The target is a DUF4440 domain-containing protein from Actinomycetes. Its binding site is built largely from loops, where hydrophobic side chains lie among arginines. The binder is a helical miniprotein of 69 residues.

Target sequence: MPTSDDEITQLFRRFMQAWTDNDAVAFGACFTPDADYVSYDGTRATGRQALQDNHDRLFRGVLAGSALVGDLESVRHISEDVAVLHGTASVLMPWRSRLPGRRLSRQTLTLVRTGQGWRITALHNGRVRPVTIPDPGAFPSRMSHAMSRAGRRLGMGRGRRAQDGSGAPETTPATATAATPRRDAAL

Starting binder: MDLEDVTTDEEAVHFIMDEGVDAVFDGEGEGFREAIAYFSPEVVREAMERLKKAMAPEQLDALYRSARR

Predicted complex (target, then binder):
Amino acid sequence: MPTSDDEITQLFRRFMQAWTDNDAVAFGACFTPDADYVSYDGTRATGRQALQDNHDRLFRGVLAGSALVGDLESVRHISEDVAVLHGTASVLMPWRSRLPGRRLSRQTLTLVRTGQGWRITALHNGRVRPVTIPDPGAFPSRMSHAMSRAGRRLGMGRGRRAQDGSGAPETTPATATAATPRRDAAL
Amino acid sequence: MDLEDVTTDEEAVHFIMDEGVDAVFDGEGEGFREAIAYFSPEVVREAMERLKKAMAPEQLDALYRSARR
Repeated sequence: MPTSDDEITQLFRRFMQAWTDNDAVAFGACFTPDADYVSYDGTRATGRQALQDNHDRLFRGVLAGSALVGDLESVRHISEDVAVLHGTASVLMPWRSRLPGRRLSRQTLTLVRTGQGWRITALHNGRVRPVTIPDPGAFPSRMSHAMSRAGRRLGMGRGRRAQDGSGAPETTPATATAATPRRDAAL
Repeated sequence: MDLEDVTTDEEAVHFIMDEGVDAVFDGEGEGFREAIAYFSPEVVREAMERLKKAMAPEQLDALYRSARR
């Protein structure tokens, strides 16, 4: 009989695979009906149907052919029926063979065990923006760069970057926020 | 990776394309406008040709709105 950790690992794999298949129905099925989905820009979609519809629009449009790449990093059980998962799940566009560092995305998933197995009831997605905190008077010249800036997306989100070795990440902001029918929304 | 870290034309093309996708996602084109202003017209032209092939017409419309300044 599979353990809860085995079931949670399989849920994470289904979540990743459903995206990579560009299958919005399978993707939505990983969530509870009332799940919250927070994108990297902070916008929130409420409910399985909303996040499913948003991803359907993305998979038929700008994210067509994209995959999710990443790793399950940790699972912490709060109770027998509630767990918190951290993992990377970053969007790899079809013209890329490796994830660019500025696209690295890390998620916190709140998981609940239902009568039909484990499901995601809350997802918060953030792009990884490491920040190096300089010593006073020794501010790195590229600190504010797109580099200090590794992601000079300062106006877009809040990333900071402290680690230079993130060589294969991609973020998934729109997938999380495209709850509206608009494809150009800052979702 | 920052604009200054891009060292080849192919990397620059992909950088611009990724910024274009983000602009359509976010509805905010600052990163895209910055990238197309930074790189050579030849690189920008190539990136736009590839985006035209990859995007539906309504996404291209959103992209062009994001590029406008």

At the start, binder helix 1 rests H14, M17 and V21 against target W95, and F25 against target L58. Its acidic D18, E19 and D22 face target R96, R102, R103 and R127, while Q59 on helix 4 meets target G61 and V62.

All structures and binding effects described here come from computation, not measurement. Each design is compared with its parent, the best sequence so far.

## Design 1: D5Y

D5Y is predicted to hurt binding. Binder D5, in a loop, only grazes target R142, and the tyrosine variant cannot be placed reliably on the target. So marginal a contact does not explain the loss. D5 stays.

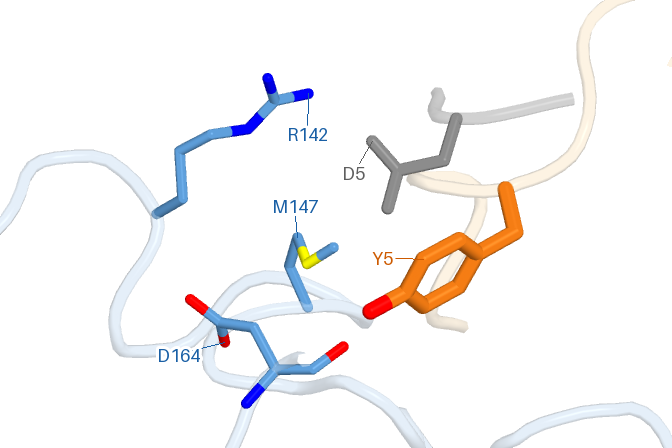
D5Y overlaid on the parent's pose, with the old side chain gray, the new one orange, and target R142, M147 and D164 blue. These views use one predicted model apiece and draw its polar contacts as dashes; the text counts only contacts that most of the models share.

## Design 2: D2L+A62S

Once D2L+A62S is made, the binder is expected to grip about as tightly as its parent. Neither loop position 2 nor position 62 in helix 4 holds a lasting target contact, before or after. The pose shifts and binder D18 loses its salt bridge to target R103, at no evident cost. Neither mutation is kept.

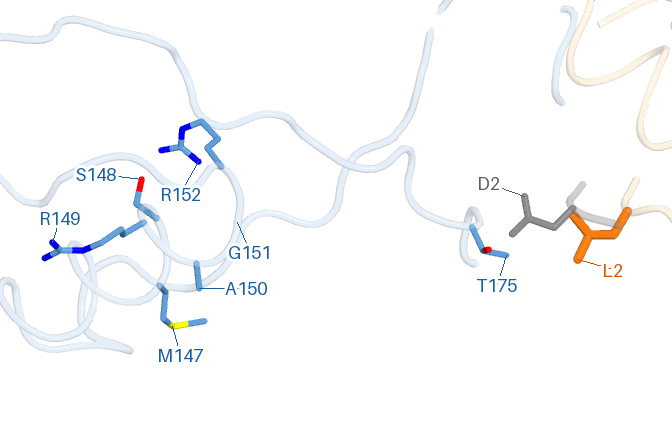
D2L, with target M147 through R152 and T175.

## Design 3: A54H

When A54H is modeled, the complex is greatly stabilized. The alanine in binder helix 3 scarcely reaches target W95. Histidine packs against target V62, A64 and W95 and hydrogen-bonds to the V62 backbone. Its ring offers both a flat surface and polar nitrogens, which probably suits a hydrophobic patch with exposed backbone.

The gain comes despite a shifted pose that breaks salt bridges from binder D18 to target R103 and binder D22 to target R102. This design becomes the parent.

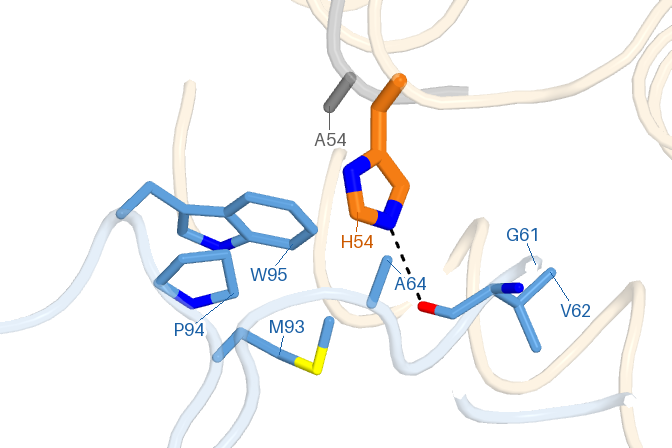
A54H, with target G61, V62, A64, M93, P94 and W95.

## Design 4: D18K+H54L

D18K+H54L seems strongly unfavorable to predicted binding. In the parent, binder D18 hydrogen-bonds to target W95 and pairs with R96 and R102. Lysine would bring positive charge to those arginines, while a leucine side chain at 54 cannot hydrogen-bond to target V62. No dependable pose emerges, and either mutation could be responsible. Both are dropped.

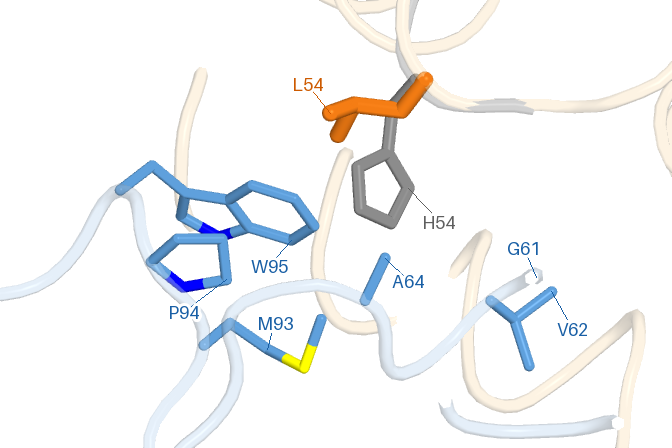
H54L overlaid on the parent's pose, with target residues including V62, A64 and W95.

## Design 5: E19R+Q59E

The computed verdict on E19R+Q59E is improved binding. Binder E59 still lies against target G61 and V62 and adds a hydrogen bond to the V62 backbone. Binder position 19 exchanges a salt bridge with target R102 for packing against it, despite the like charges.

As the pose adjusts, binder D22 and D26 gain salt bridges to target R102 and R127 respectively, while binder D18 loses its bridge to R102. The benefit may lie in this rearrangement and cannot be assigned to either mutation. Both carry forward.

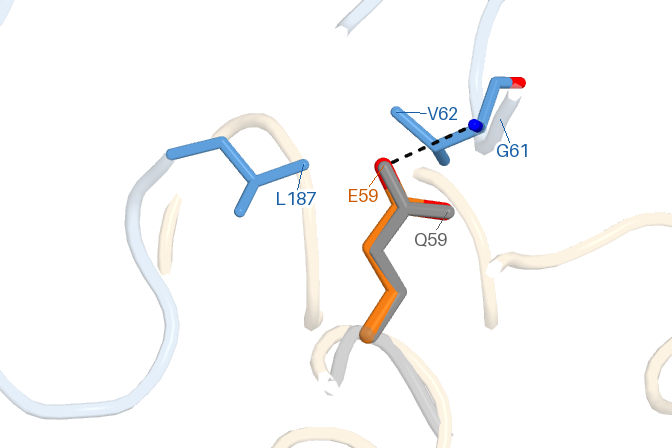
Q59E, with the parent overlaid on the new pose beside target G61, V62 and L187.

## Design 6: A56L

With A56L in place, the target is predicted to be engaged about as well as by the parent. Alanine in this binder loop just brushes target G61, whereas leucine packs against R60 and G61 in a different pose. The added contact brings no clear advantage, and the parent stands.

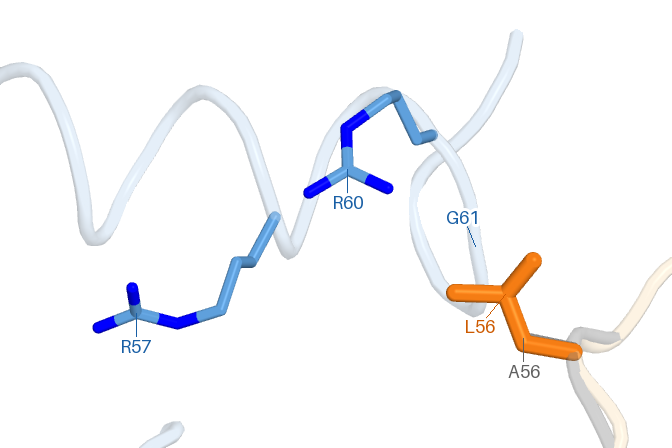
A56L, with the parent overlaid on the new pose beside target R57, R60 and G61.

## Design 7: V21Q+F25A+D26W+R65H

V21Q+F25A+D26W+R65H neither clearly helps nor hurts computed binding. Binder Q21 preserves the valine's packing and hydrogen-bonds to target R103. Binder W26 trades salt bridges with target R103 and R127 for contact with Y40, L63, A186 and L187. Position 65 stays off the interface.

Meanwhile, binder A25 gives up most of the phenylalanine's contact with target L58, V62 and L63, and binder H54 loses its hold on V62. Gains and losses plausibly cancel, and the set is not kept.

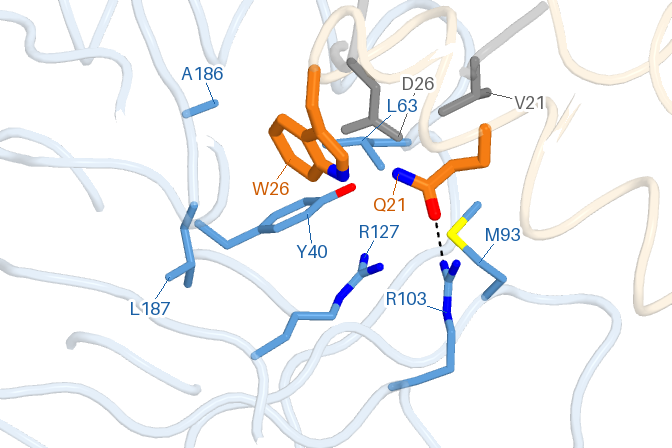
D26W and V21Q, with target residues including Y40, L63, M93, R103 and R127.

## Design 8: M17F+V24I+F25M+H54Y

Once M17F+V24I+F25M+H54Y is made, the expected grip is far looser. In the parent, binder M17 rests on target W95, binder V24 and F25 cover target V62, and binder H54 bonds to the target backbone at G61 and V62. The variant has no trustworthy pose. Larger rings at 17 or 54 may crowd W95, but the four effects cannot be separated. The parent is retained.

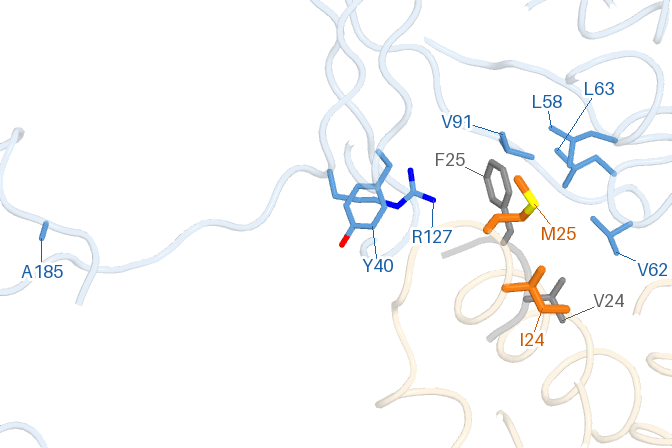
F25M and V24I, with target residues including Y40, L58, V62 and L63.

## Design 9: D18L

When D18L is modeled, the complex is severely destabilized. Binder D18 hydrogen-bonds to target W95, forms a salt bridge with R96 and has a backbone hydrogen bond with R103. With leucine, no convincing pose is found. Because the two side chains are similar in size and branching, this single mutation suggests that the carboxylate is what matters. D18 stays.

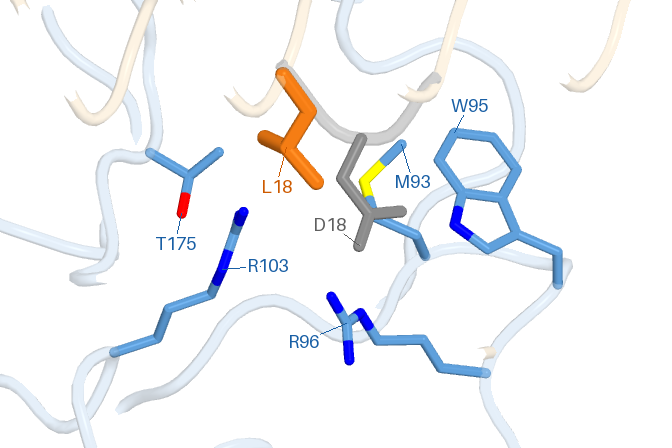
D18L, with target M93, W95, R96, R103 and T175.

## Design 10: F25Y+D26Y+A56L+E59Q

F25Y+D26Y+A56L+E59Q appears favorable to predicted binding. Both tyrosines make backbone hydrogen bonds with target Y40. Binder Y25 packs against target L58, L63 and A174, while binder Y26 replaces the aspartate's salt bridges with packing against target Y40, R103 and R127. Aromatic rings can lie along arginine side chains, which may make that exchange affordable.

Binder L56 contacts target R57, R60 and G61, and the restored binder Q59 bonds to the backbone of target R57 as well as V62. Salt bridges also form from binder D18 to target R103 and binder E28 to target R127. A56L alone is neutral in an earlier comparison, so the credit belongs to the combination, which becomes the parent.

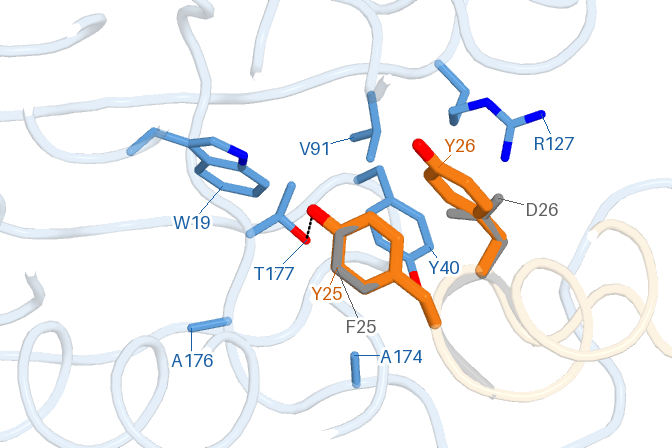
F25Y and D26Y, with the parent overlaid on the new pose beside target residues including W19, Y40, R127 and A174.

## Design 11: V24M+E58Y

The computed verdict on V24M+E58Y is much worse binding. Binder position 24 still packs against target V62, and position 58 in helix 4 still only skims target R57. The pose moves and binder Q59 loses its hydrogen bond to the R57 backbone, but the contacts hardly explain so large a drop. Neither mutation is kept.

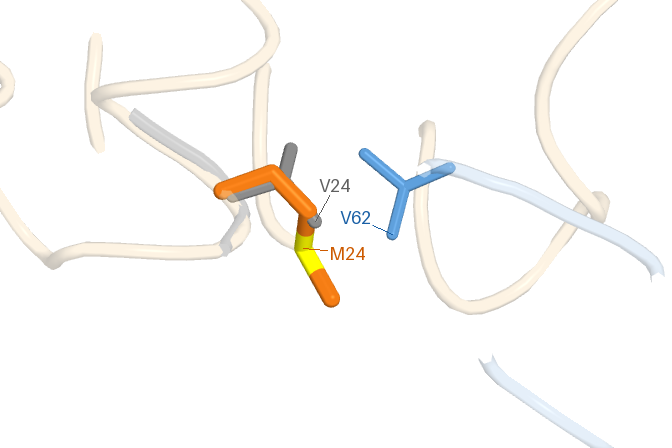
V24M, with target V62.

## Design 12: M17L

With M17L in place, modeled engagement of the target roughly matches the parent's. Leucine in helix 1 lies against target W95 as methionine does, suggesting that either aliphatic side chain serves. A new salt bridge from binder E11 to target R96 brings no net gain, and M17 stays.

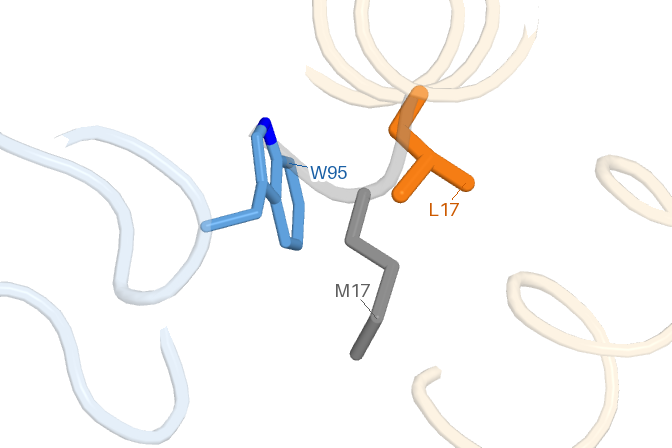
M17L, with target W95.

## Design 13: H14L

H14L is predicted neither to help nor to hurt appreciably. Both side chains pack against target W95 from helix 1, and binder E11 again pairs with target R96. This histidine apparently supplies surface rather than specific polar chemistry. The parent is unchanged.

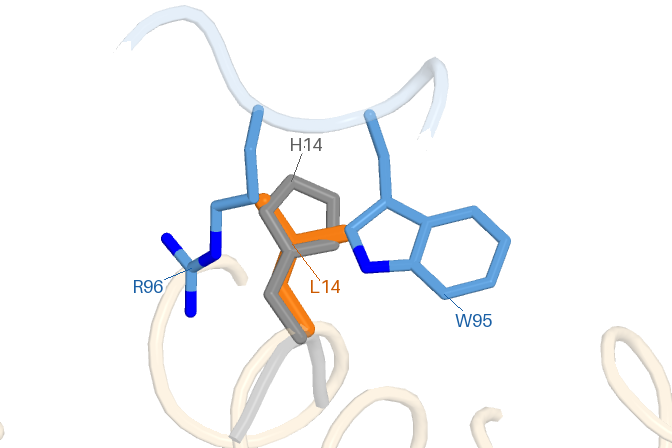
H14L, with target W95 and R96.

## Design 14: R33F+H54A

Once R33F+H54A is made, the binder is expected to hold the target more loosely. Position 33 in helix 2 has no persistent target contact in either form. Alanine at 54 forfeits the hydrogen bonds to the backbone of target G61 and V62, along with close packing against V62, A64 and W95. Binder Y26 also loses its hydrogen bond with target Y40.

Given the result for A54H alone, removing the histidine is the likelier cause, although R33F is not tested separately. Both are discarded.

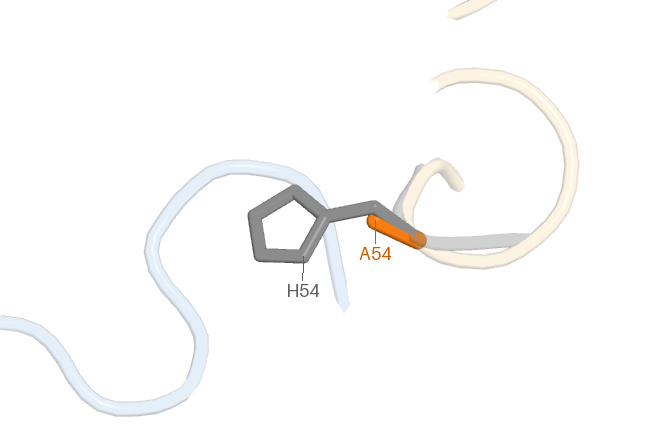
H54A, with the parent overlaid on the new pose and no target residue near enough to draw.

## Design 15: E34R

When E34R is modeled, the stability of the complex is essentially unaffected. Binder E34, in helix 2, makes only glancing contact with target G159, and arginine finds no steady partner. Charge probably matters little this far toward the edge of the interface. E34 stays.

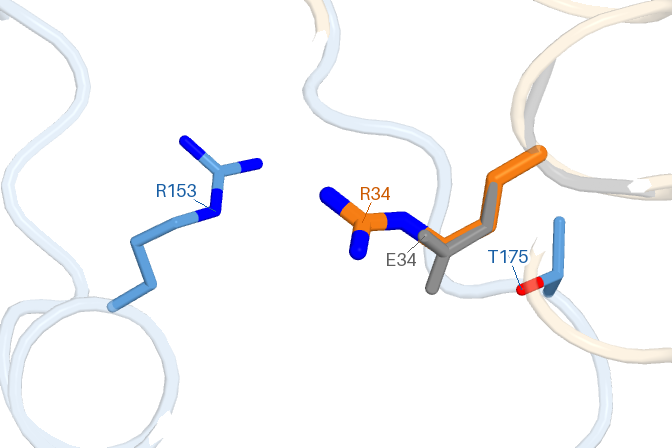
E34R, with the parent overlaid on the new pose beside target R153 and T175.

## What the target asks of a binder

Design 10 is the best overall, with predicted binding far better than that of the start. It carries E19R+F25Y+D26Y+A54H+A56L, position 59 having returned to glutamine, and its interface is predicted with confidence.

Final binder: MDLEDVTTDEEAVHFIMDRGVDAVYYGEGEGFREAIAYFSPEVVREAMERLKKHMLPEQLDALYRSARR

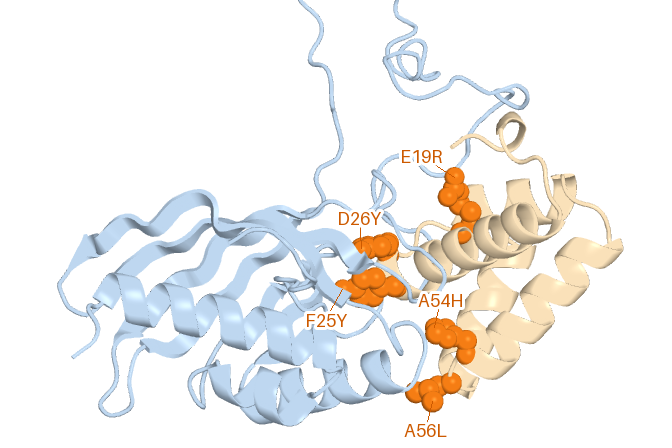
The final complex, with the target pale blue, the binder pale orange and side chains that differ from the start as orange spheres.

The predictions most clearly favor two binder residues. Histidine at 54 bonds to the target backbone at G61 and V62 while packing against W95, and aspartate at 18 engages target W95, R96 and R103.

Around these, the favored binder covers target W95 and V62 with positions 14, 17, 21 and 24, and leucine is tolerated at the first two. Acids at 22 and 28 pair with target arginines. Tyrosines at 25 and 26 meet target Y40, binder L56 and Q59 lie along the target stretch from R57 to V62, and binder R19 rests against target R102, though these five are favored only as parts of combinations.

The predictions argue against replacing H54, putting a hydrophobic or, probably, a positive side chain at 18, and combining V24M with E58Y. Mutations at the fringe bring no predicted gain and, as D5Y shows, can carry a cost.